The target is a lysozyme inhibitor LprI-like N-terminal domain-containing protein from Geminocystis, or possibly one domain of it: MKMKESEAIEILNNRLKEVINKINLSLDLEGQNLLKKSQLTWIDYAQAKCELMADKFRGGTHQGLAYGYCFIEEQVNRIKELIAIENDHNNL

The starting design was a 71-residue minibinder: SEYDEEIPAIGKAFLDLREDVLEEGDPEIGEALEEFFEVFIEELKEDPEFAEDFLEVAGDHAEEVKEALNA

Modelled complex:
């Protein structure tokens, strides 16, 4: 595992946590549990998708790059999706 | 092979995403993409044939990447 690739994913994980924390401020306990479930299933989906997308490069020197980009793109898209949810809740 | 086309296309897609994020101004997302940009440049330095294939499809990103390769 390359240290710089891991650092990018960790930074985006922290950003995800920040957005989730803000959304939780506007949710009751049941809503918070739904968001937690949504995030856990999203993580499983993103990992599985990116393993599949990288699998066509199995055994090659660039398999890690293919996985890393796929997961980073999923993280960026998820952050944008969660921000849209946050905005929707704040505009009630 | 198809790997010669598909991996450079992934590199270009990443640089397109990075450019979009820099324009939007989210500093934490931007920081993460700059960290991965360094990983991408190191991969190009370690594999000059891949670097050549990528630069053929890099489009508007080619000059920035050439500068990074020579830094």
């Amino acid at each position: 595992m390359k240290m710089k690739e891991s650092e990018a994913i960790e930074i985006l994980n922290n950003r995800l946590k920040e957005v989730i924390n803000k959304i939780n401020l506007s949710l009751d306990l049941e809503g918070q549990n739904l968001l937690k479930k949504s995030q856990l299933t999203w993580i499983d989906y993103a990992q599985a998708k990116c393993e599949l997308m990288a699998d066509k490069f199995r055994g090659g020197t660039h398999q890690g790059l293919a996985y890393g980009y796929c997961f980073i793109e999923e993280q960026v898209n998820r952050i944008k999706e969660l921000i849209a949810i946050e905005n929707d809740h704040n505009n009630l | 092979s198809e790997y010669d086309e598909e991996i450079p296309a992934i590199g270009k897609a990443f640089l397109d995403l990075r450019e979009d994020v820099l324009e939007e101004g989210d500093p934490e997302i931007g920081e993460a993409l700059e960290e991965f940009f360094e990983v991408f440049i190191e991969e190009l330095k370690e594999d000059p044939e891949f670097a050549e294939d990528f630069l053929e499809v890099a489009g508007d990103h080619a000059e920035e990447v050439k500068e990074a390769l020579n830094a």

The site lay mostly on the target's helices. Its middle was largely nonpolar, formed by A8, I11, L12, L65, A66, G68, Y69 and I72. K56, F57 and H62 sat at one end, and R15, E18, V76 and I79 toward the other. The binder covered this surface with its first two helices and a little of its third. Every structure and binding effect described here was computed, and none was measured.

Relative to the starting design, Y3→E made the predicted interaction neither stronger nor weaker. In the binder's first helix, Y3 had rested against the target's K56 and F57 and hydrogen-bonded to the K56 backbone. Glutamate kept only the F57 contact, which suggests that the tyrosine's extra interactions were worth little overall. The starting design remained the running best.

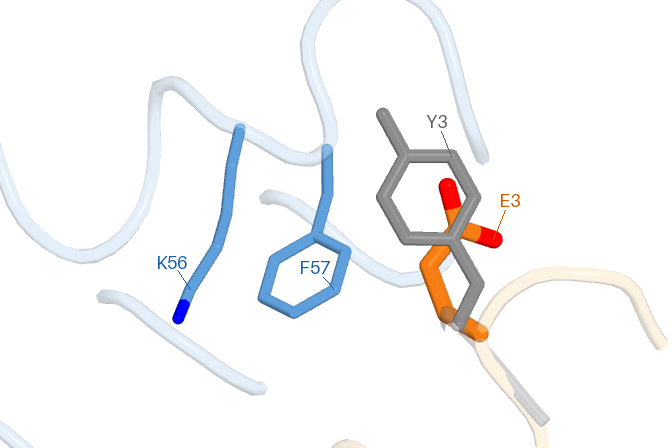
Y3→E beside the target's K56 and F57, with the old side chain in gray, the new one in orange and target residues in blue. Dashes in these pictures mark polar contacts in a single prediction; the discussion ignores those that don't recur across predictions.

The next variant combined Y3→E + F40→L, and its modelled hold on the target was tighter. Glutamate again touched only the target's F57, while in the second helix leucine took over phenylalanine's contact with the target's L65. Since Y3→E alone had made no difference, the gain points to F40→L, at least alongside E3. The smaller side chain may have fitted more comfortably, though the contacts don't show why. Both changes were carried forward.

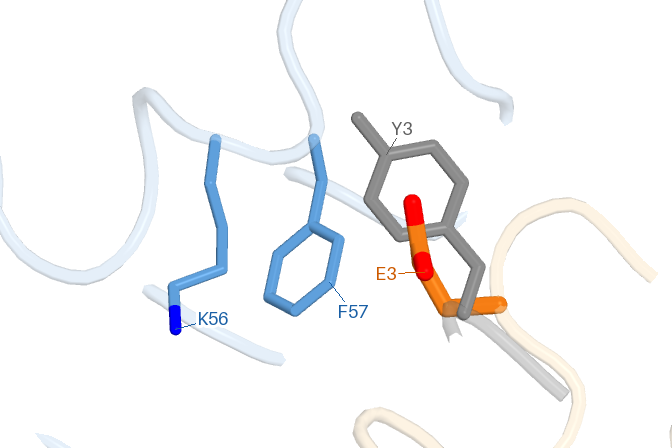
The Y3→E part of the pair, with the target's K56 and F57.

The predicted affinity of the I7→M + E43→Q variant, set against the running best, came out ahead. In the first helix, I7 had touched the target's F57 and H62. Methionine kept both and also reached L65 and A66. In the second helix, glutamine touched the target's L65, whereas E43 had contacted M1 and hydrogen-bonded to H62. The binder's D47 also lost its contact with H62. A longer, flexible nonpolar side chain plausibly filled this patch better, but neither change was tested alone. Both were kept.

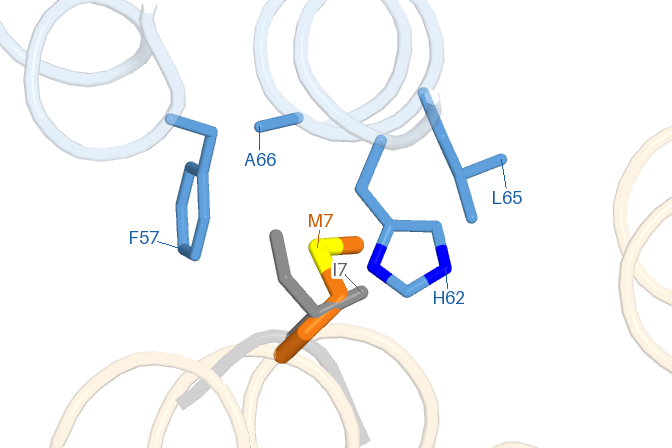
I7→M among the target's F57, H62, L65 and A66.

Under I10→E + D26→E, computed binding was worse. Position 10, in the first helix, still lay against the target's F57 and Y69, and position 26, in the following loop, still formed a salt bridge with the target's R15. The binder's A13 lost touch with Y69, although its M7 picked up that residue and its Q43 gained a hydrogen bond to H62. Pressing a carboxylate against two aromatic rings is a likely cost, since it gives up water for little return, but the longer loop residue may also have mattered. The pair was dropped.

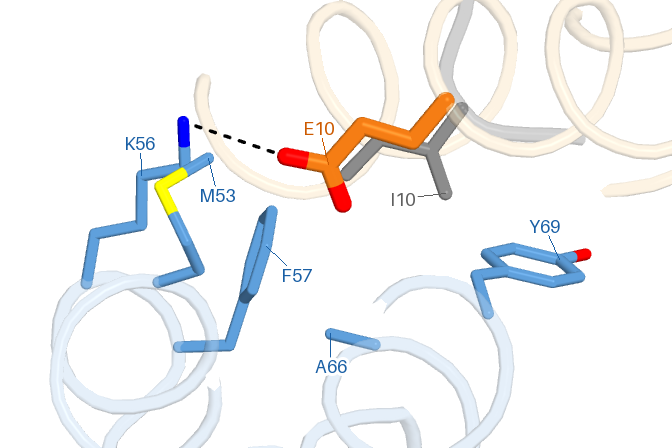
I10→E with the target's M53, K56, F57, A66 and Y69.

Compared with the running best, M7→R + D26→E made the predicted interaction far weaker. The binder could not be placed on the target with confidence, so there were no new contacts to read. M7 had been nestled among the target's F57, H62, L65 and A66, and D26 had paired with R15. Arginine's charge would probably be hard to accommodate in that largely nonpolar patch, though this variant cannot separate the two changes. Neither was kept.

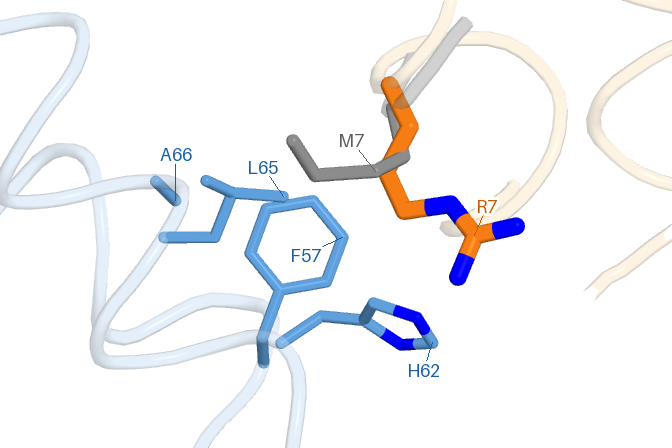
M7→R and the target's F57, H62, L65 and A66.

With the single change E28→R, the binder's modelled grip was looser. Near the start of the second helix, E28 had formed a salt bridge with the target's R15 while sitting close to the like-charged E18. Arginine lost that bridge and only grazed the target's I11. The whole binder shifted: its F14 reached the target's V76 and its V21 met I79 and K80, while E6 and M7 left F57 and E6 lost its salt bridge to K56. Repulsion from R15 may have contributed to the move. E28 stayed.

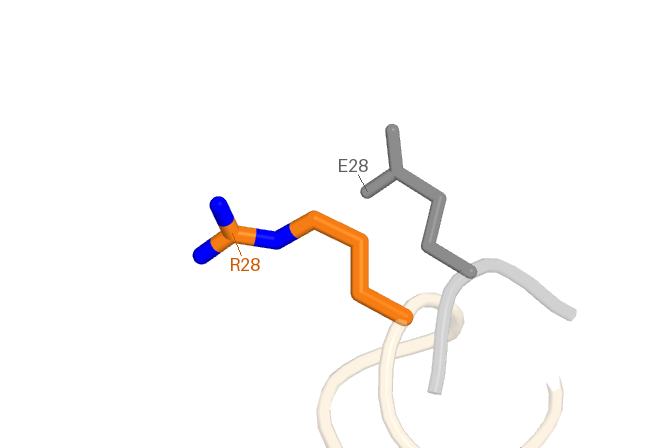
E28→R, with the old binder laid onto the new pose and no target residue near enough to draw.

In predicted affinity, E6→M + L17→K came out behind the running best. Both positions lie in the first helix. Methionine still touched the target's K56, but gave up glutamate's salt bridge to it and the contact with F57. Lysine exchanged leucine's packing against the target's E73 for a hydrogen bond to N77, bringing a positive charge close to K80. The binder's A13 also came away from Y69. The lost charge pair, the new repulsion or both could explain the result, and the changes were discarded.

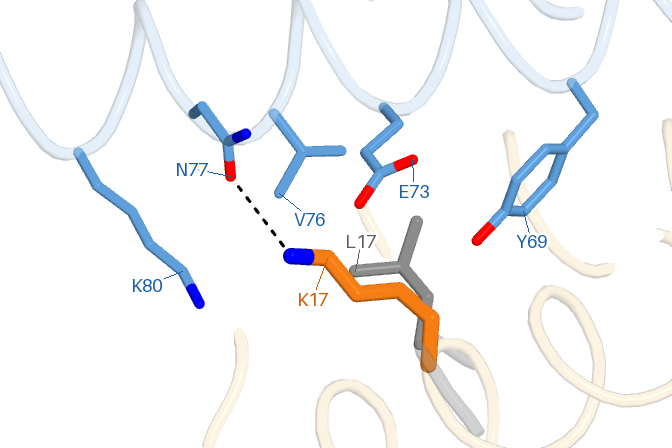
L17→K near the target's Y69, E73, V76, N77 and K80.

Under A32→Y + F36→I, binding was predicted to be far worse, and no reliable arrangement of the complex emerged. These second-helix residues had faced the middle of the site, with A32 against the target's A8, I11 and L12, and F36 spanning L65, G68, Y69 and I72. Tyrosine may have been too large for the first space, and isoleucine too short and branched for the second. The running best was unchanged.

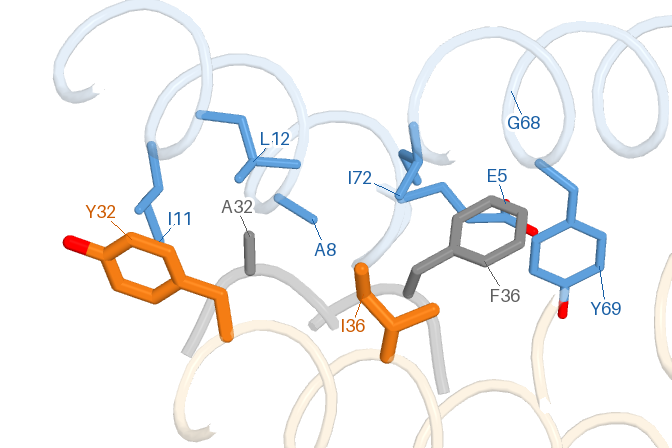
A32→Y + F36→I with the target's E5, A8, I11, L12, G68, Y69 and I72.

Relative to the running best, E3→V + M7→N made the computed interaction much weaker. Valine preserved position 3's contact with the target's F57. Asparagine also touched F57, but lost methionine's reach to H62, L65 and A66. Elsewhere, the binder's A13 and E35 parted from the target's Y69 and A8, respectively. The contacts cast more suspicion on the short, polar residue at position 7, without clearing valine. Neither change went forward.

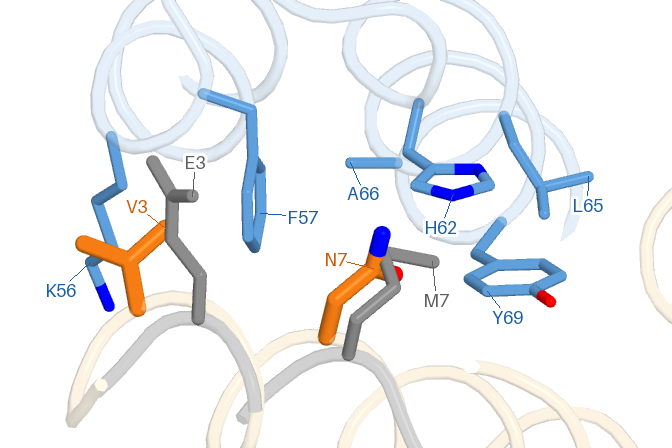
E3→V + M7→N beside the target's K56, F57, H62, L65, A66 and Y69.

Next came P8→A, and the predicted hold on the target was tighter. Neither residue at this first-helix position made steady contact with the target. Elsewhere, the binder's D4 gained a hydrogen bond to the target's H62, and its F50 lost contact with L65. Proline lacks the backbone hydrogen that normally helps hold a helix together, whereas alanine favors helices, so the benefit may have come from a more regular helix next to M7. This variant became the running best.

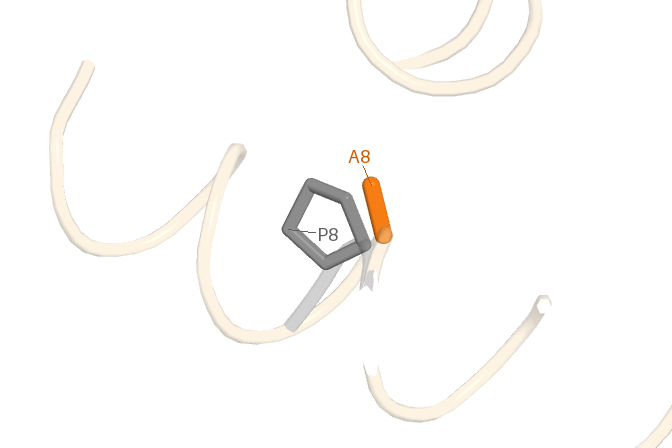
P8→A in the binder, with no target residue close enough to draw.

The modelled affinity of the Q43→H variant came out ahead of the running best. Late in the second helix, glutamine had by now been only brushing the target's T61 and L65. Histidine settled against T61, H62 and L65 and hydrogen-bonded to H62. Its ring offers both a flat packing surface and polar nitrogens, which seems to suit this partly polar edge of the site. The change was carried forward.

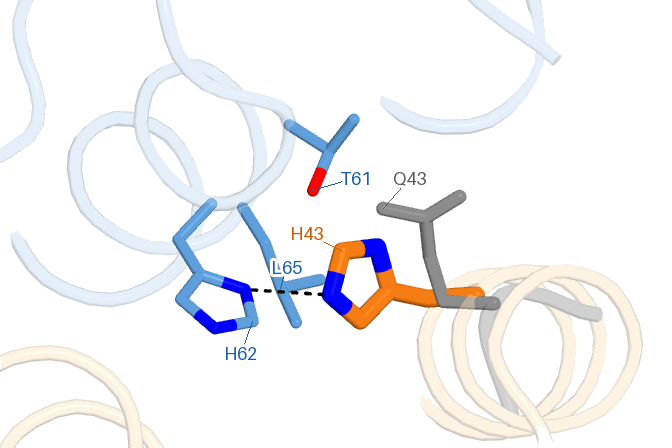
Q43→H with the target's T61, H62 and L65.

Under V39→N + F50→E, predicted binding was far worse. In the second helix, V39 had lain against the target's K4 and E5. Asparagine kept K4 and hydrogen-bonded to its backbone, but lost E5. In the third helix, glutamate replaced phenylalanine's packing against the target's H62 with a hydrogen bond. The binder's E3 also bonded to H62 in place of D4, while its M7 and E35 lost the target's A66 and A8. The new hydrogen bonds apparently did not repay the lost nonpolar packing, and both changes were dropped.

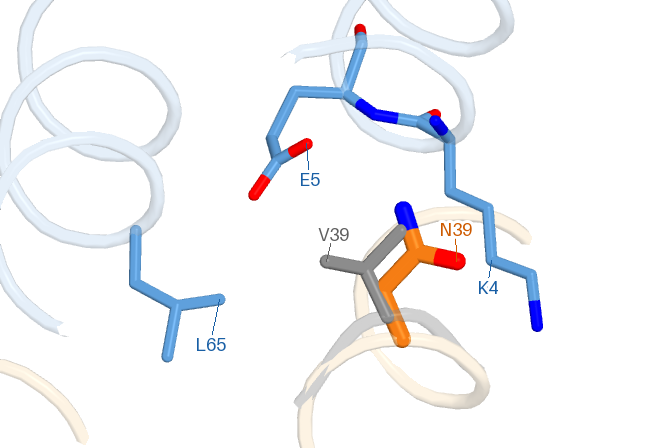
V39→N beside the target's K4, E5 and L65.

Against the running best, A13→I + E31→R made the modelled interaction weaker. In the first helix, isoleucine touched the target's Y69 just as alanine had. In the second, arginine only skimmed the target's I11, where glutamate had packed against it. These small differences explain little, although branched isoleucine suits a helix less well than alanine does. Neither change was retained.

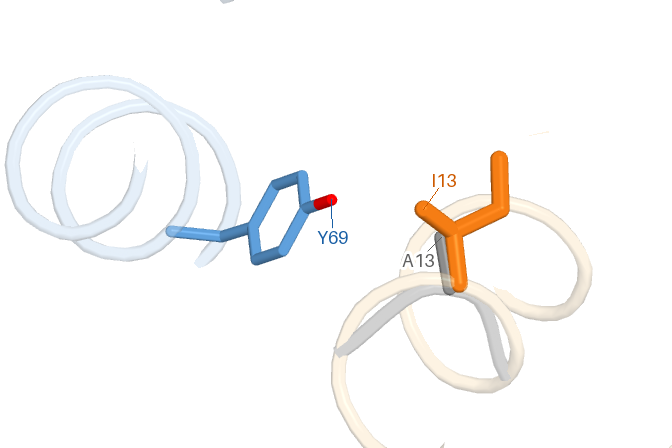
A13→I next to the target's Y69.

With E28→K + E31→M, the computed hold was neither tighter nor looser. Lysine still lay against the target's R15, but formed its salt bridge with E18 instead, and methionine made only glancing contact with I11. Because the target offers both charges here, position 28 could apparently trade partners, something the earlier arginine had not done. The running best stayed as it was.

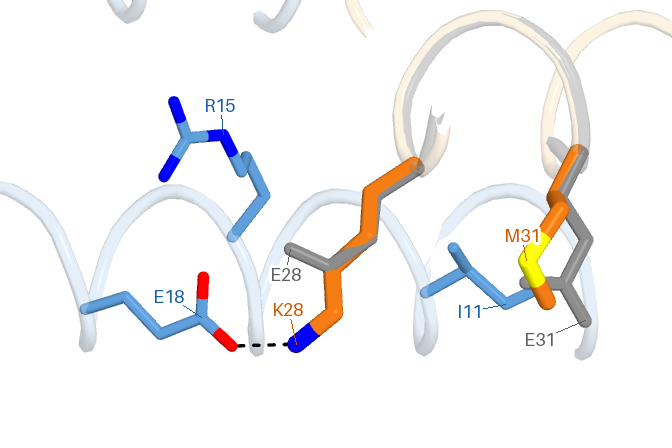
E28→K + E31→M with the target's I11, R15 and E18.

The predicted affinity of the E23→A variant came out even with the running best. This position, late in the first helix, had no lasting contact with the target before or after the change. Removing a charge away from the interface seemed to matter little, and the change was not adopted.

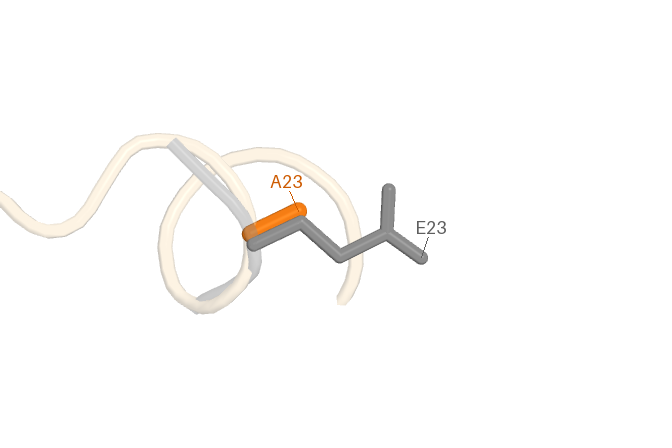
E23→A in the binder, with no target residue within drawing distance.

Under F36→L, computed binding was far worse. Leucine kept the contacts with the target's E5, Y69 and I72 but lost L65 and G68. The binder's H43 also stopped packing against T61 and H62, and its A13 left Y69, although M7 and L40 gained contact with that tyrosine. Glycine has no side chain, so the target's G68 probably leaves a hollow that a phenyl ring covers and leucine cannot. This single change showed that being nonpolar was not enough here, and F36 stayed.

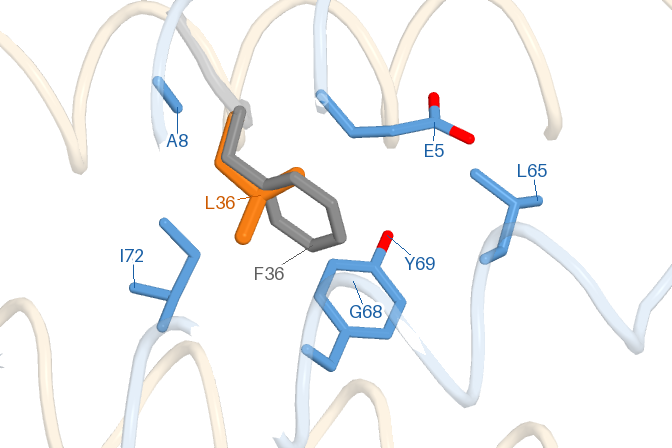
F36→L among the target's E5, A8, L65, G68, Y69 and I72.

The best design overall carried Y3→E + I7→M + P8→A + F40→L + E43→H, the last by way of glutamine. It was predicted to bind far better than the start, with a confidently modelled interface: SEEDEEMAAIGKAFLDLREDVLEEGDPEIGEALEEFFEVLIEHLKEDPEFAEDFLEVAGDHAEEVKEALNA

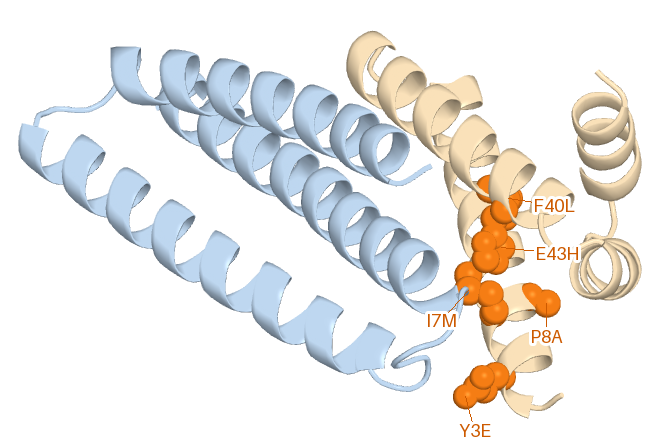
The whole final complex, with the target in pale blue, the binder in pale orange and the side chains that differ from the start as orange spheres.

For this target, the predictions favor a well-fitted nonpolar core. The clearest preference is phenylalanine at binder position 36, over the target's L65, G68, Y69 and I72. Paired changes suggest a long nonpolar residue such as methionine at 7, a small one at 32, and nonpolar packing at 10, 39 and 50. Histidine is favored at 43, beside the target's H62, as are alanine over proline at 8 and, alongside E3, leucine over phenylalanine at 40.

Around that core, the predictions favor keeping charges paired, with the binder's E6 at the target's K56 and its D26 and E28 at R15, although a lysine at 28 that reached E18 was tolerated. They argue against shrinking F36 or putting arginine at 28 and, less directly, against crowding position 32, placing a positive charge near the target's K80, or trading nonpolar packing for polar side chains, even ones that add hydrogen bonds.